# Designing a minibinder for a STAS/SEC14 domain protein

The target is a STAS/SEC14 domain-containing protein from a Bacteroidota bacterium, and the sequence used here may be just one domain of it.

Target sequence: MNHSFEINHEKKYIHYRHSGTIERQDVRRAWEQLILMPEFSRENYNLISDYRDAKFAFTTKDIPIVDSFLISLKDILKDKRNAVIVDGPNETLFSLMYETTASKKLDFHIKTFTTLESAINFLL

The binding site is mostly helical. It combines the target's nonpolar P89, L93, F94, L96 and M97 with the polar N90, T92 and E99, and extends to a patch around T60, I63 and P64. The binder is an 81-residue miniprotein that faces this site with helices 1 and 2.

Starting binder: MILEKELEINGKKYTLRVELSEDDRKFLEEVAEESVGLVTRAAEPYGDSLSLEEIAKMAEKAILFPSKFKIEPIKVTVEEN

Co-folded model of the target and the binder:
Amino acid sequence: MNHSFEINHEKKYIHYRHSGTIERQDVRRAWEQLILMPEFSRENYNLISDYRDAKFAFTTKDIPIVDSFLISLKDILKDKRNAVIVDGPNETLFSLMYETTASKKLDFHIKTFTTLESAINFLL
Amino acid sequence: MILEKELEINGKKYTLRVELSEDDRKFLEEVAEESVGLVTRAAEPYGDSLSLEEIAKMAEKAILFPSKFKIEPIKVTVEEN
């Protein structure tokens, strides 16, 4: 388990970090913990998904599986922002494909960045 | 069918050539336009560090994007203009 959460109560976001080679189920396990946090599930805190130290071991076949999972959480995700931070062309492409898909089906606003500063600005 | 699309990444221009088994030109032009957009946005932060092979592999994945297109590309090539 190479993931962690840090809560910023002043700016009302959760900084989720995940490192190493990440498979679809690793992201799922992190999200199962995230949705138990009242700051996320009840108090409308936003999310930074920080993958700068990660390499995605995903394929395009994983996109609809992840999308179905997030659709199942649509009530929790309503009107939330998720700033995804990536460092690599493969990870950026996957993040953009997901940003395009999820934003059309959910009121969950995903955007892709390469720096922490720009990610935080998207949440404010 | 063979589609040619121009890519522009940080001021550099490339020609993307995609050979597809499908021959519905109007549909394929719409898919190609979206795929070019995804590749351009994904490549922008990495600019000159990307090889032509890396750009071609990104285009291949963008075309396979399952919510939009089920047709596998036969061949993808990228040439710098």

All structures and outcomes here are computed predictions, untested by experiment. Each trial mutates the parent sequence, meaning the best design so far, and mutations always refer to the binder.

Trial 1. L38->E puts an acid in place of a helix 1 leucine that rests against target L96. Here's what the mutation does to this binder: it sharply lowers predicted affinity. The variant has no reliable bound pose, so its contacts cannot be read. A likely cause is that glutamate must give up water to sit against a leucine, which offers its charge nothing in return.

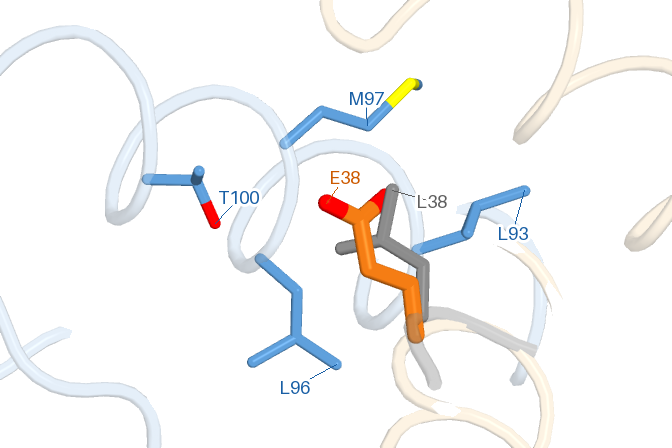
L38->E is overlaid on the parent's pose near target L93, L96, M97 and T100, with the old side chain gray, the new one orange and target residues blue. Only one of the repeated predictions is pictured each time, with dashes for its possible hydrogen bonds; some don't hold up in repeat predictions, and the text doesn't count them.

Trial 2. R41->E/K61->F changes both binder helices. R41, in helix 1, touches target L96 and forms a salt bridge with E99, while K61, in helix 2, hydrogen-bonds to target N90 and lies against L93. This variant, set against the parent sequence, is predicted to be a much weaker binder. Its placement is uncertain. Glutamate may repel target E99, and a phenyl ring cannot replace lysine's hydrogen bond, but the effects cannot be separated here.

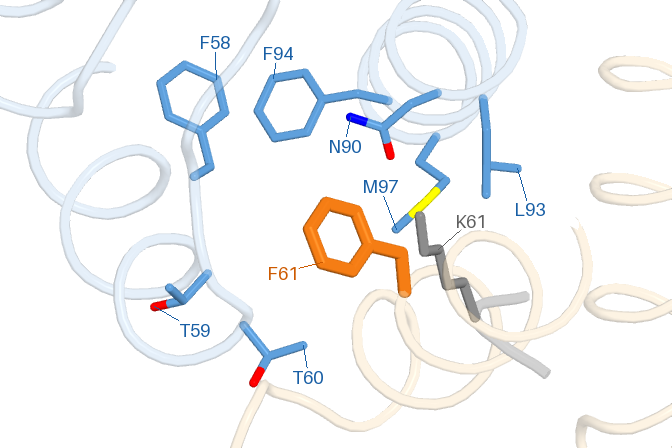
K61->F is shown among target residues including T60, N90, L93 and F94.

Trial 3. Y46->V/K61->Q shrinks a helix 1 tyrosine and removes the charge from the lysine that meets target N90 and L93. Binder Y46 lies across target D87, G88, P89 and T92, hydrogen-bonding to T92 and the G88 backbone. The pair is a large loss for predicted binding. No dependable complex emerges. Valine has neither tyrosine's reach nor its hydroxyl, which is a plausible explanation, although the glutamine may share the blame.

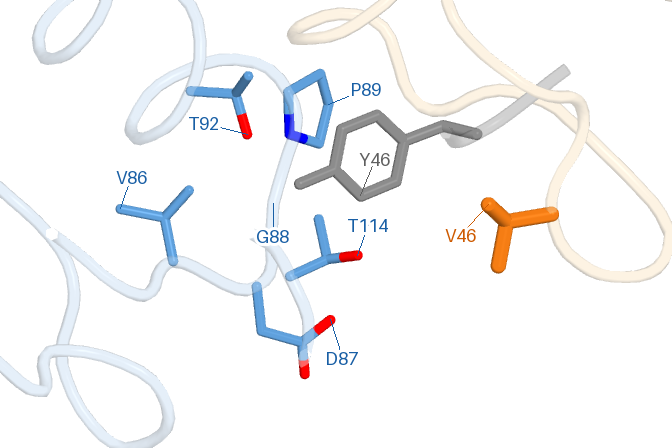
Y46->V is overlaid on the parent's pose beside target D87, G88, P89 and T92.

Trial 4. E34->N/L38->Y alters helix 1, where E34 only grazes target T100 and L38 contacts target L96. The variant shows far poorer binding in the prediction. It cannot be placed on the target with confidence. Tyrosine may be too bulky or too polar for the leucine's spot, though an effect of the asparagine cannot be excluded.

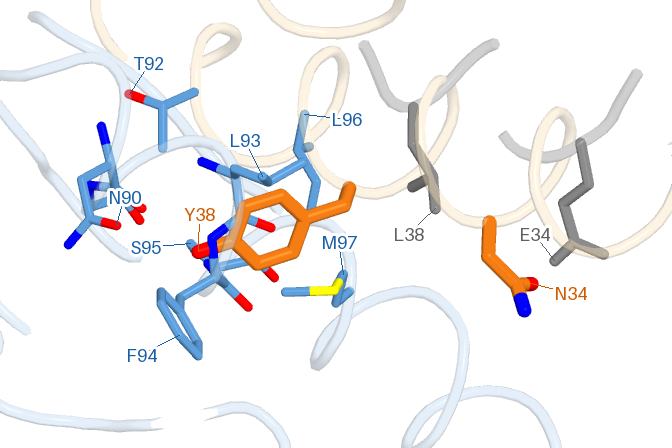
E34->N/L38->Y is overlaid on the parent's pose along target residues N90 through M97.

Trial 5. A42->R introduces a long, charged side chain where a helix 1 alanine nestles against target T92 and L93. A42->R versus the parent sequence, in predicted binding: a large advantage to the parent. There is no trustworthy pose to inspect. An alanine in contact with the target implies a close approach, which probably leaves arginine no room.

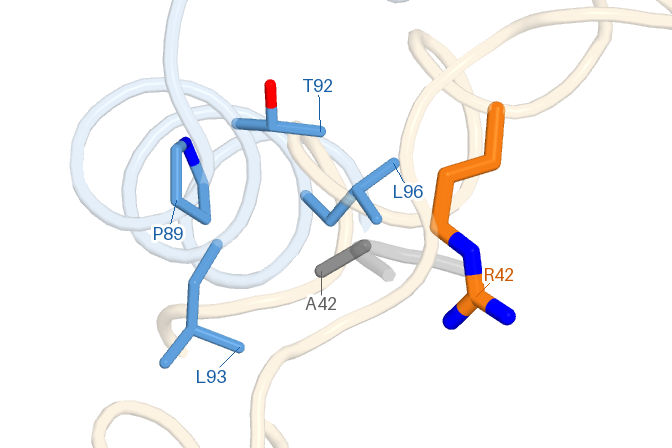
A42->R is overlaid on the parent's pose near target P89, T92, L93 and L96.

Trial 6. L50->S/F65->Y brings hydroxyl groups to nonpolar positions. The binder's loop residue L50 touches target P89, and F65 in helix 2 sits against target I63 and M97. Here's what the pair does: it greatly lowers computed affinity. The binding geometry is left unresolved. Serine may give up the packing against proline, or tyrosine may bury its hydroxyl without a partner, or both.

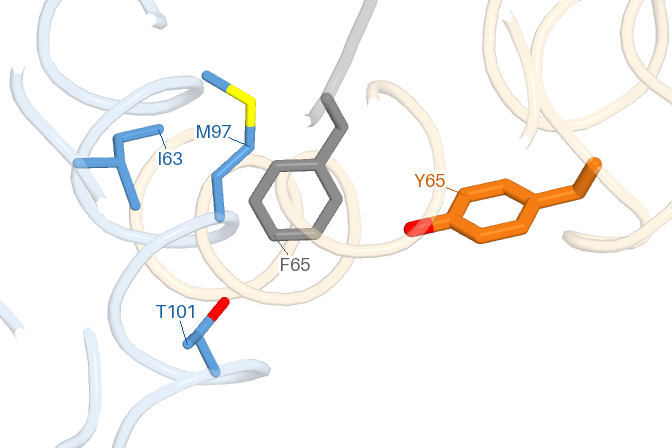
F65->Y is overlaid on the parent's pose near target I63, M97 and T101.

Trial 7. R41->E/K61->G reverses the charge facing target L96 and E99 and deletes the side chain that reaches target N90 and L93. Set against the parent sequence, this variant is expected to bind much more weakly. Again no credible pose is found. The charge reversal shared with trial 2 is a suspect, but both trials also remove the lysine, and glycine can additionally loosen a helix.

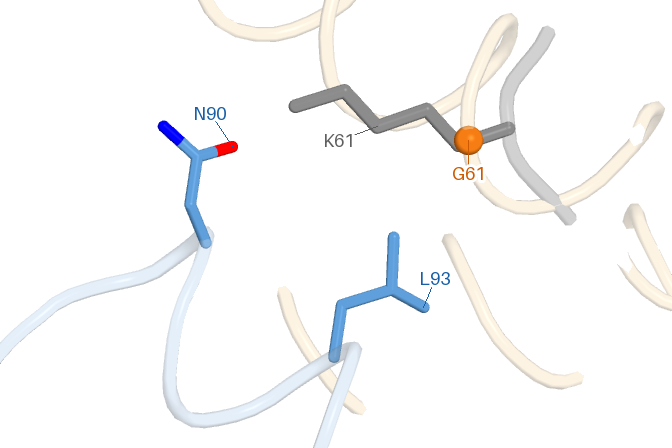
K61->G is shown with target N90 and L93.

Trial 8. L50->V shortens the loop residue that touches target P89 while keeping it nonpolar. The mutation is a gain for predicted binding and joins the parent sequence. V50 touches the same proline, so the contacts alone do not explain the gain. Perhaps valine, being compact and branched near the backbone, fits more neatly or steadies the loop.

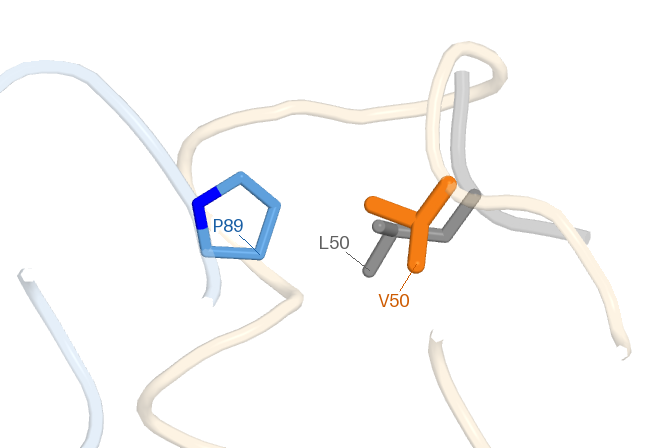
L50->V is shown with target P89.

Trial 9. P66->A replaces a helix 2 proline that touches target T60 in the starting design but has no persistent contact in the current parent. The variant shows much better predicted binding, and A66 is carried forward with V50. Alanine makes no lasting target contact either, which suggests an indirect effect. Proline lacks the backbone NH used in helical hydrogen bonding, so alanine may help the helix position neighbors such as binder F65.

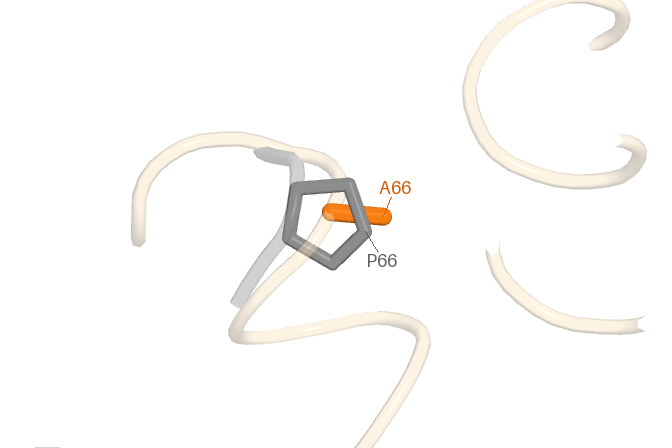
P66->A is shown with no target residue close enough to draw.

Trial 10. K61->P puts proline into helix 2, replacing a lysine that now touches target F94 as well as L93 and still hydrogen-bonds to N90. K61->P versus the parent sequence: modelled binding heavily favors the parent. Proline retains only the contact with target L93. The lost hydrogen bond and packing probably both matter, and the helix may also be distorted.

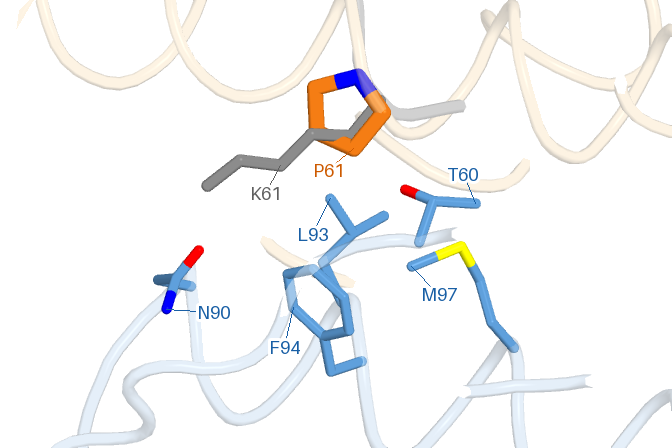
K61->P is shown with target T60, N90, L93, F94 and M97.

Trial 11. E79->K reverses a charge in the binder's strand 3, at a position with no stable target contact. Here's what this does to the binder: it leaves predicted affinity about the same, and the parent is kept. K79 does not engage the target either, which is presumably why its charge matters so little.

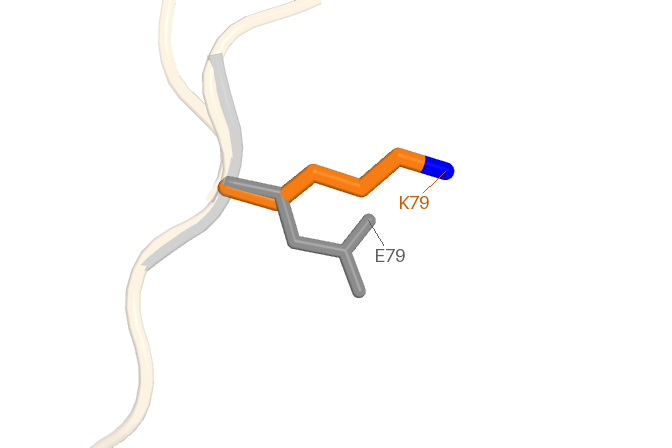
E79->K is shown with no target residue within drawing distance.

Trial 12. A42->R returns, now alongside V50 and A66, with the alanine still lying against target T92 and L93. Compared with the parent sequence, the variant is a far weaker binder in the prediction. As in trial 5, it finds no convincing pose, suggesting that the changes elsewhere have opened no room for arginine.

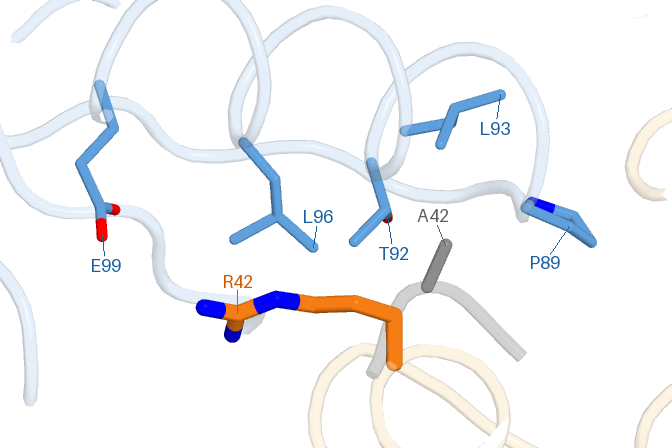
A42->R is overlaid on the parent's pose near target P89, T92, L93, L96 and E99.

Trial 13. I55->L/K61->P makes two changes in helix 2. I55 has no regular target partner, while K61 engages target N90, L93 and F94. The pair is a loss for predicted binding. L55 stays out of contact, and P61 keeps target L93 and F94 but lacks the hydrogen bond to N90. Binder F65 also loses touch with target I63, possibly because the helix shifts. The drop is smaller than with proline alone, so L55 may cushion it indirectly.

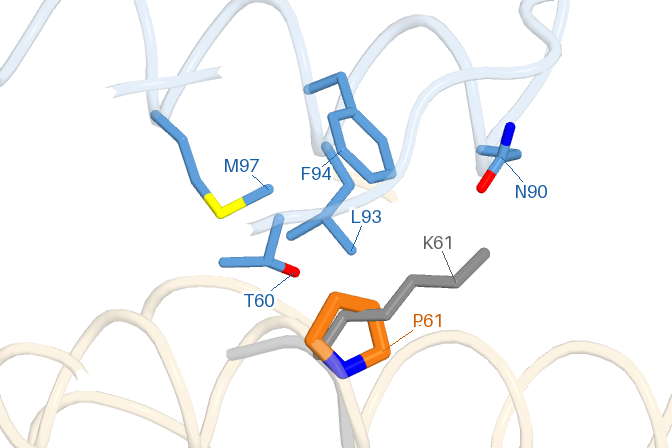
K61->P is shown beside target T60, N90, L93, F94 and M97.

Trial 14. K61->Y offers an aromatic ring in place of the lysine that bonds to target N90 and touches L93 and F94. The variant shows poorer computed binding. Tyrosine keeps target L93 and F94, reaches T59 and makes a backbone hydrogen bond with T60. However, the N90 bond disappears, and binder F69 loses contact with the target's own K61. The new contacts apparently do not repay those given up.

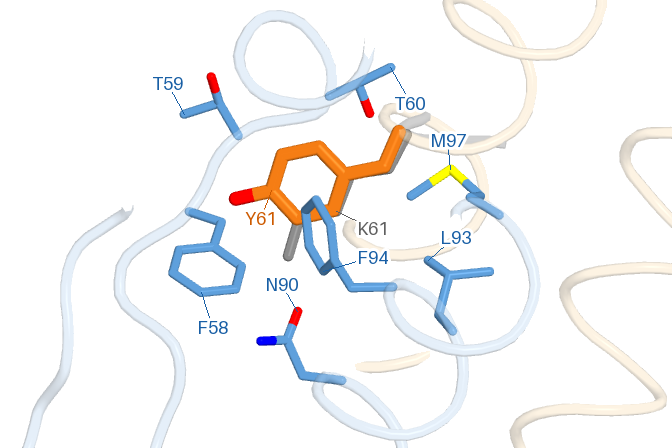
K61->Y is shown among target residues including T59, T60, N90, L93 and F94.

Trial 15. K57->E/K61->P replaces two helix 2 lysines: K57, which has no consistent target contact, and K61, which meets target N90, L93 and F94. The pair versus the parent sequence, in predicted binding: a wide margin for the parent. E57 finds no partner, and P61 holds only target L93. This resembles trial 10, so the proline may be enough to explain it.

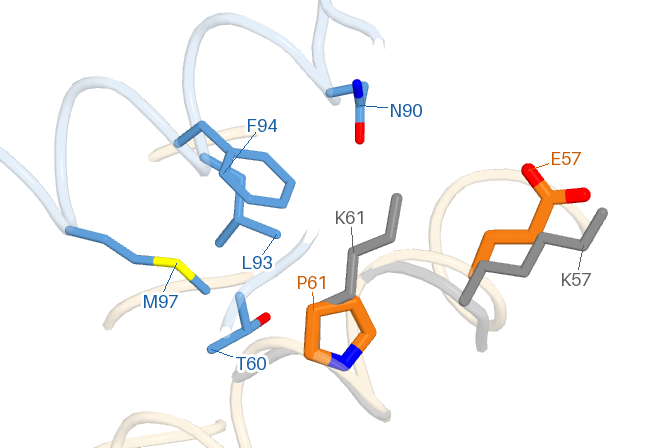
K57->E/K61->P is shown with target T60, N90, L93, F94 and M97.

Trial 16. A62->G/K68->D trims a helix 2 alanine that just brushes target M97 and reverses the charge of a loop residue with no settled target contact. Here's what the pair does: it raises predicted affinity, and both mutations enter the parent sequence. G62 still only skims target M97, and D68 remains unengaged. Elsewhere, binder F69 trades target K61 for I63, and binder K61 lets go of target F94. A small repositioning may give F69 better nonpolar packing, but neither mutation can be credited alone.

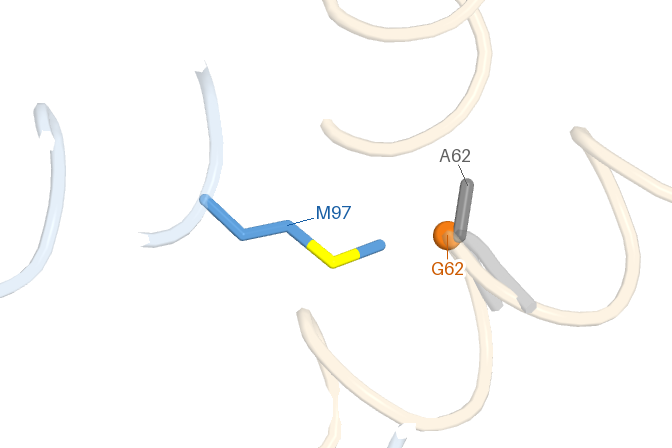
A62->G is shown with target M97.

Trial 17. V50->M/F69->Y enlarges two binder loop residues: V50, against target P89, and F69, against target T60, I63 and P64. Set against the parent sequence, this variant is modelled as a weaker binder. Both new residues keep the same partners, so the contacts leave the result unexplained. Methionine's flexibility or the cost of drawing tyrosine's hydroxyl out of water could contribute.

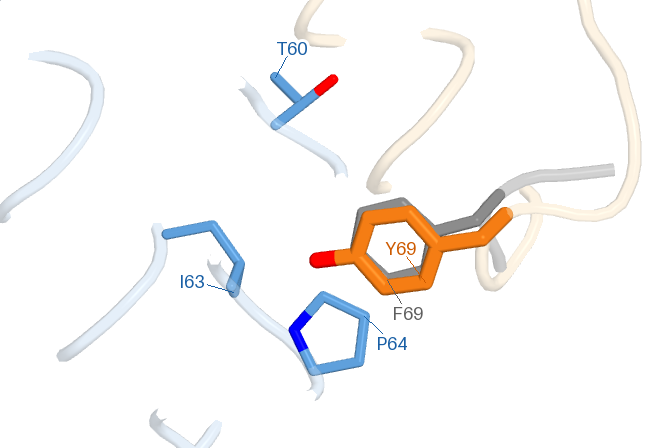
F69->Y is shown with target T60, I63 and P64.

Trial 18. K61->Y is tried on the parent carrying G62 and D68, where the lysine bonds to target N90 and touches L93. The mutation is a large loss for predicted binding. Tyrosine contacts target T60, L93 and F94 but forms neither the N90 hydrogen bond nor the backbone bond seen in trial 14. Binder L64 also parts from target K61. Extra packing again seems a poor substitute for lysine's polar contact.

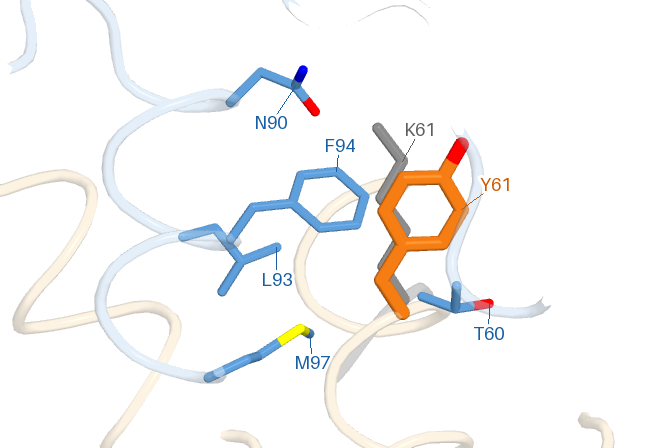
K61->Y is shown with target T60, N90, L93, F94 and M97.

The best design overall comes from trial 16 and carries L50->V/A62->G/P66->A/K68->D. It is predicted to bind far better than the starting design, and its interface is modelled with confidence.

Final binder: MILEKELEINGKKYTLRVELSEDDRKFLEEVAEESVGLVTRAAEPYGDSVSLEEIAKMAEKGILFASDFKIEPIKVTVEEN

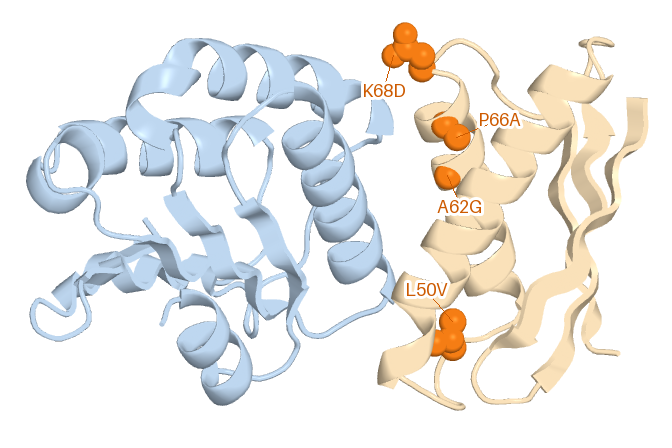
The final complex shows the target in pale blue and the binder in pale orange, with side chains that differ from the start as orange spheres.

On binder helix 1, the predictions favor a nonpolar L38 against target L96 and a small A42 against target T92 and L93. They are also consistent with keeping a positive R41 opposite target E99, and Y46 for its hydrogen bonds to target G88 and T92, although these positions are changed only in paired mutations. Binder P45, against target T114, and M58 of helix 2, against target P89 and L93, belong to the interface but remain untested.

On helix 2 and the loops, the predictions favor K61, whose amine can bond to target N90 while its carbon chain lies on L93. They prefer a compact, nonpolar V50 at target P89 and, less certainly, phenylalanine at binder positions 65 and 69 around target I63. Positions with little direct contact matter too: alanine is strongly favored over proline at binder position 66, and G62 and D68 are favored as a pair.

The changes to avoid, on these predictions, are an acid at binder position 38, a long charged side chain at 42, and proline or tyrosine at 61, even where the replacement touches more of the target.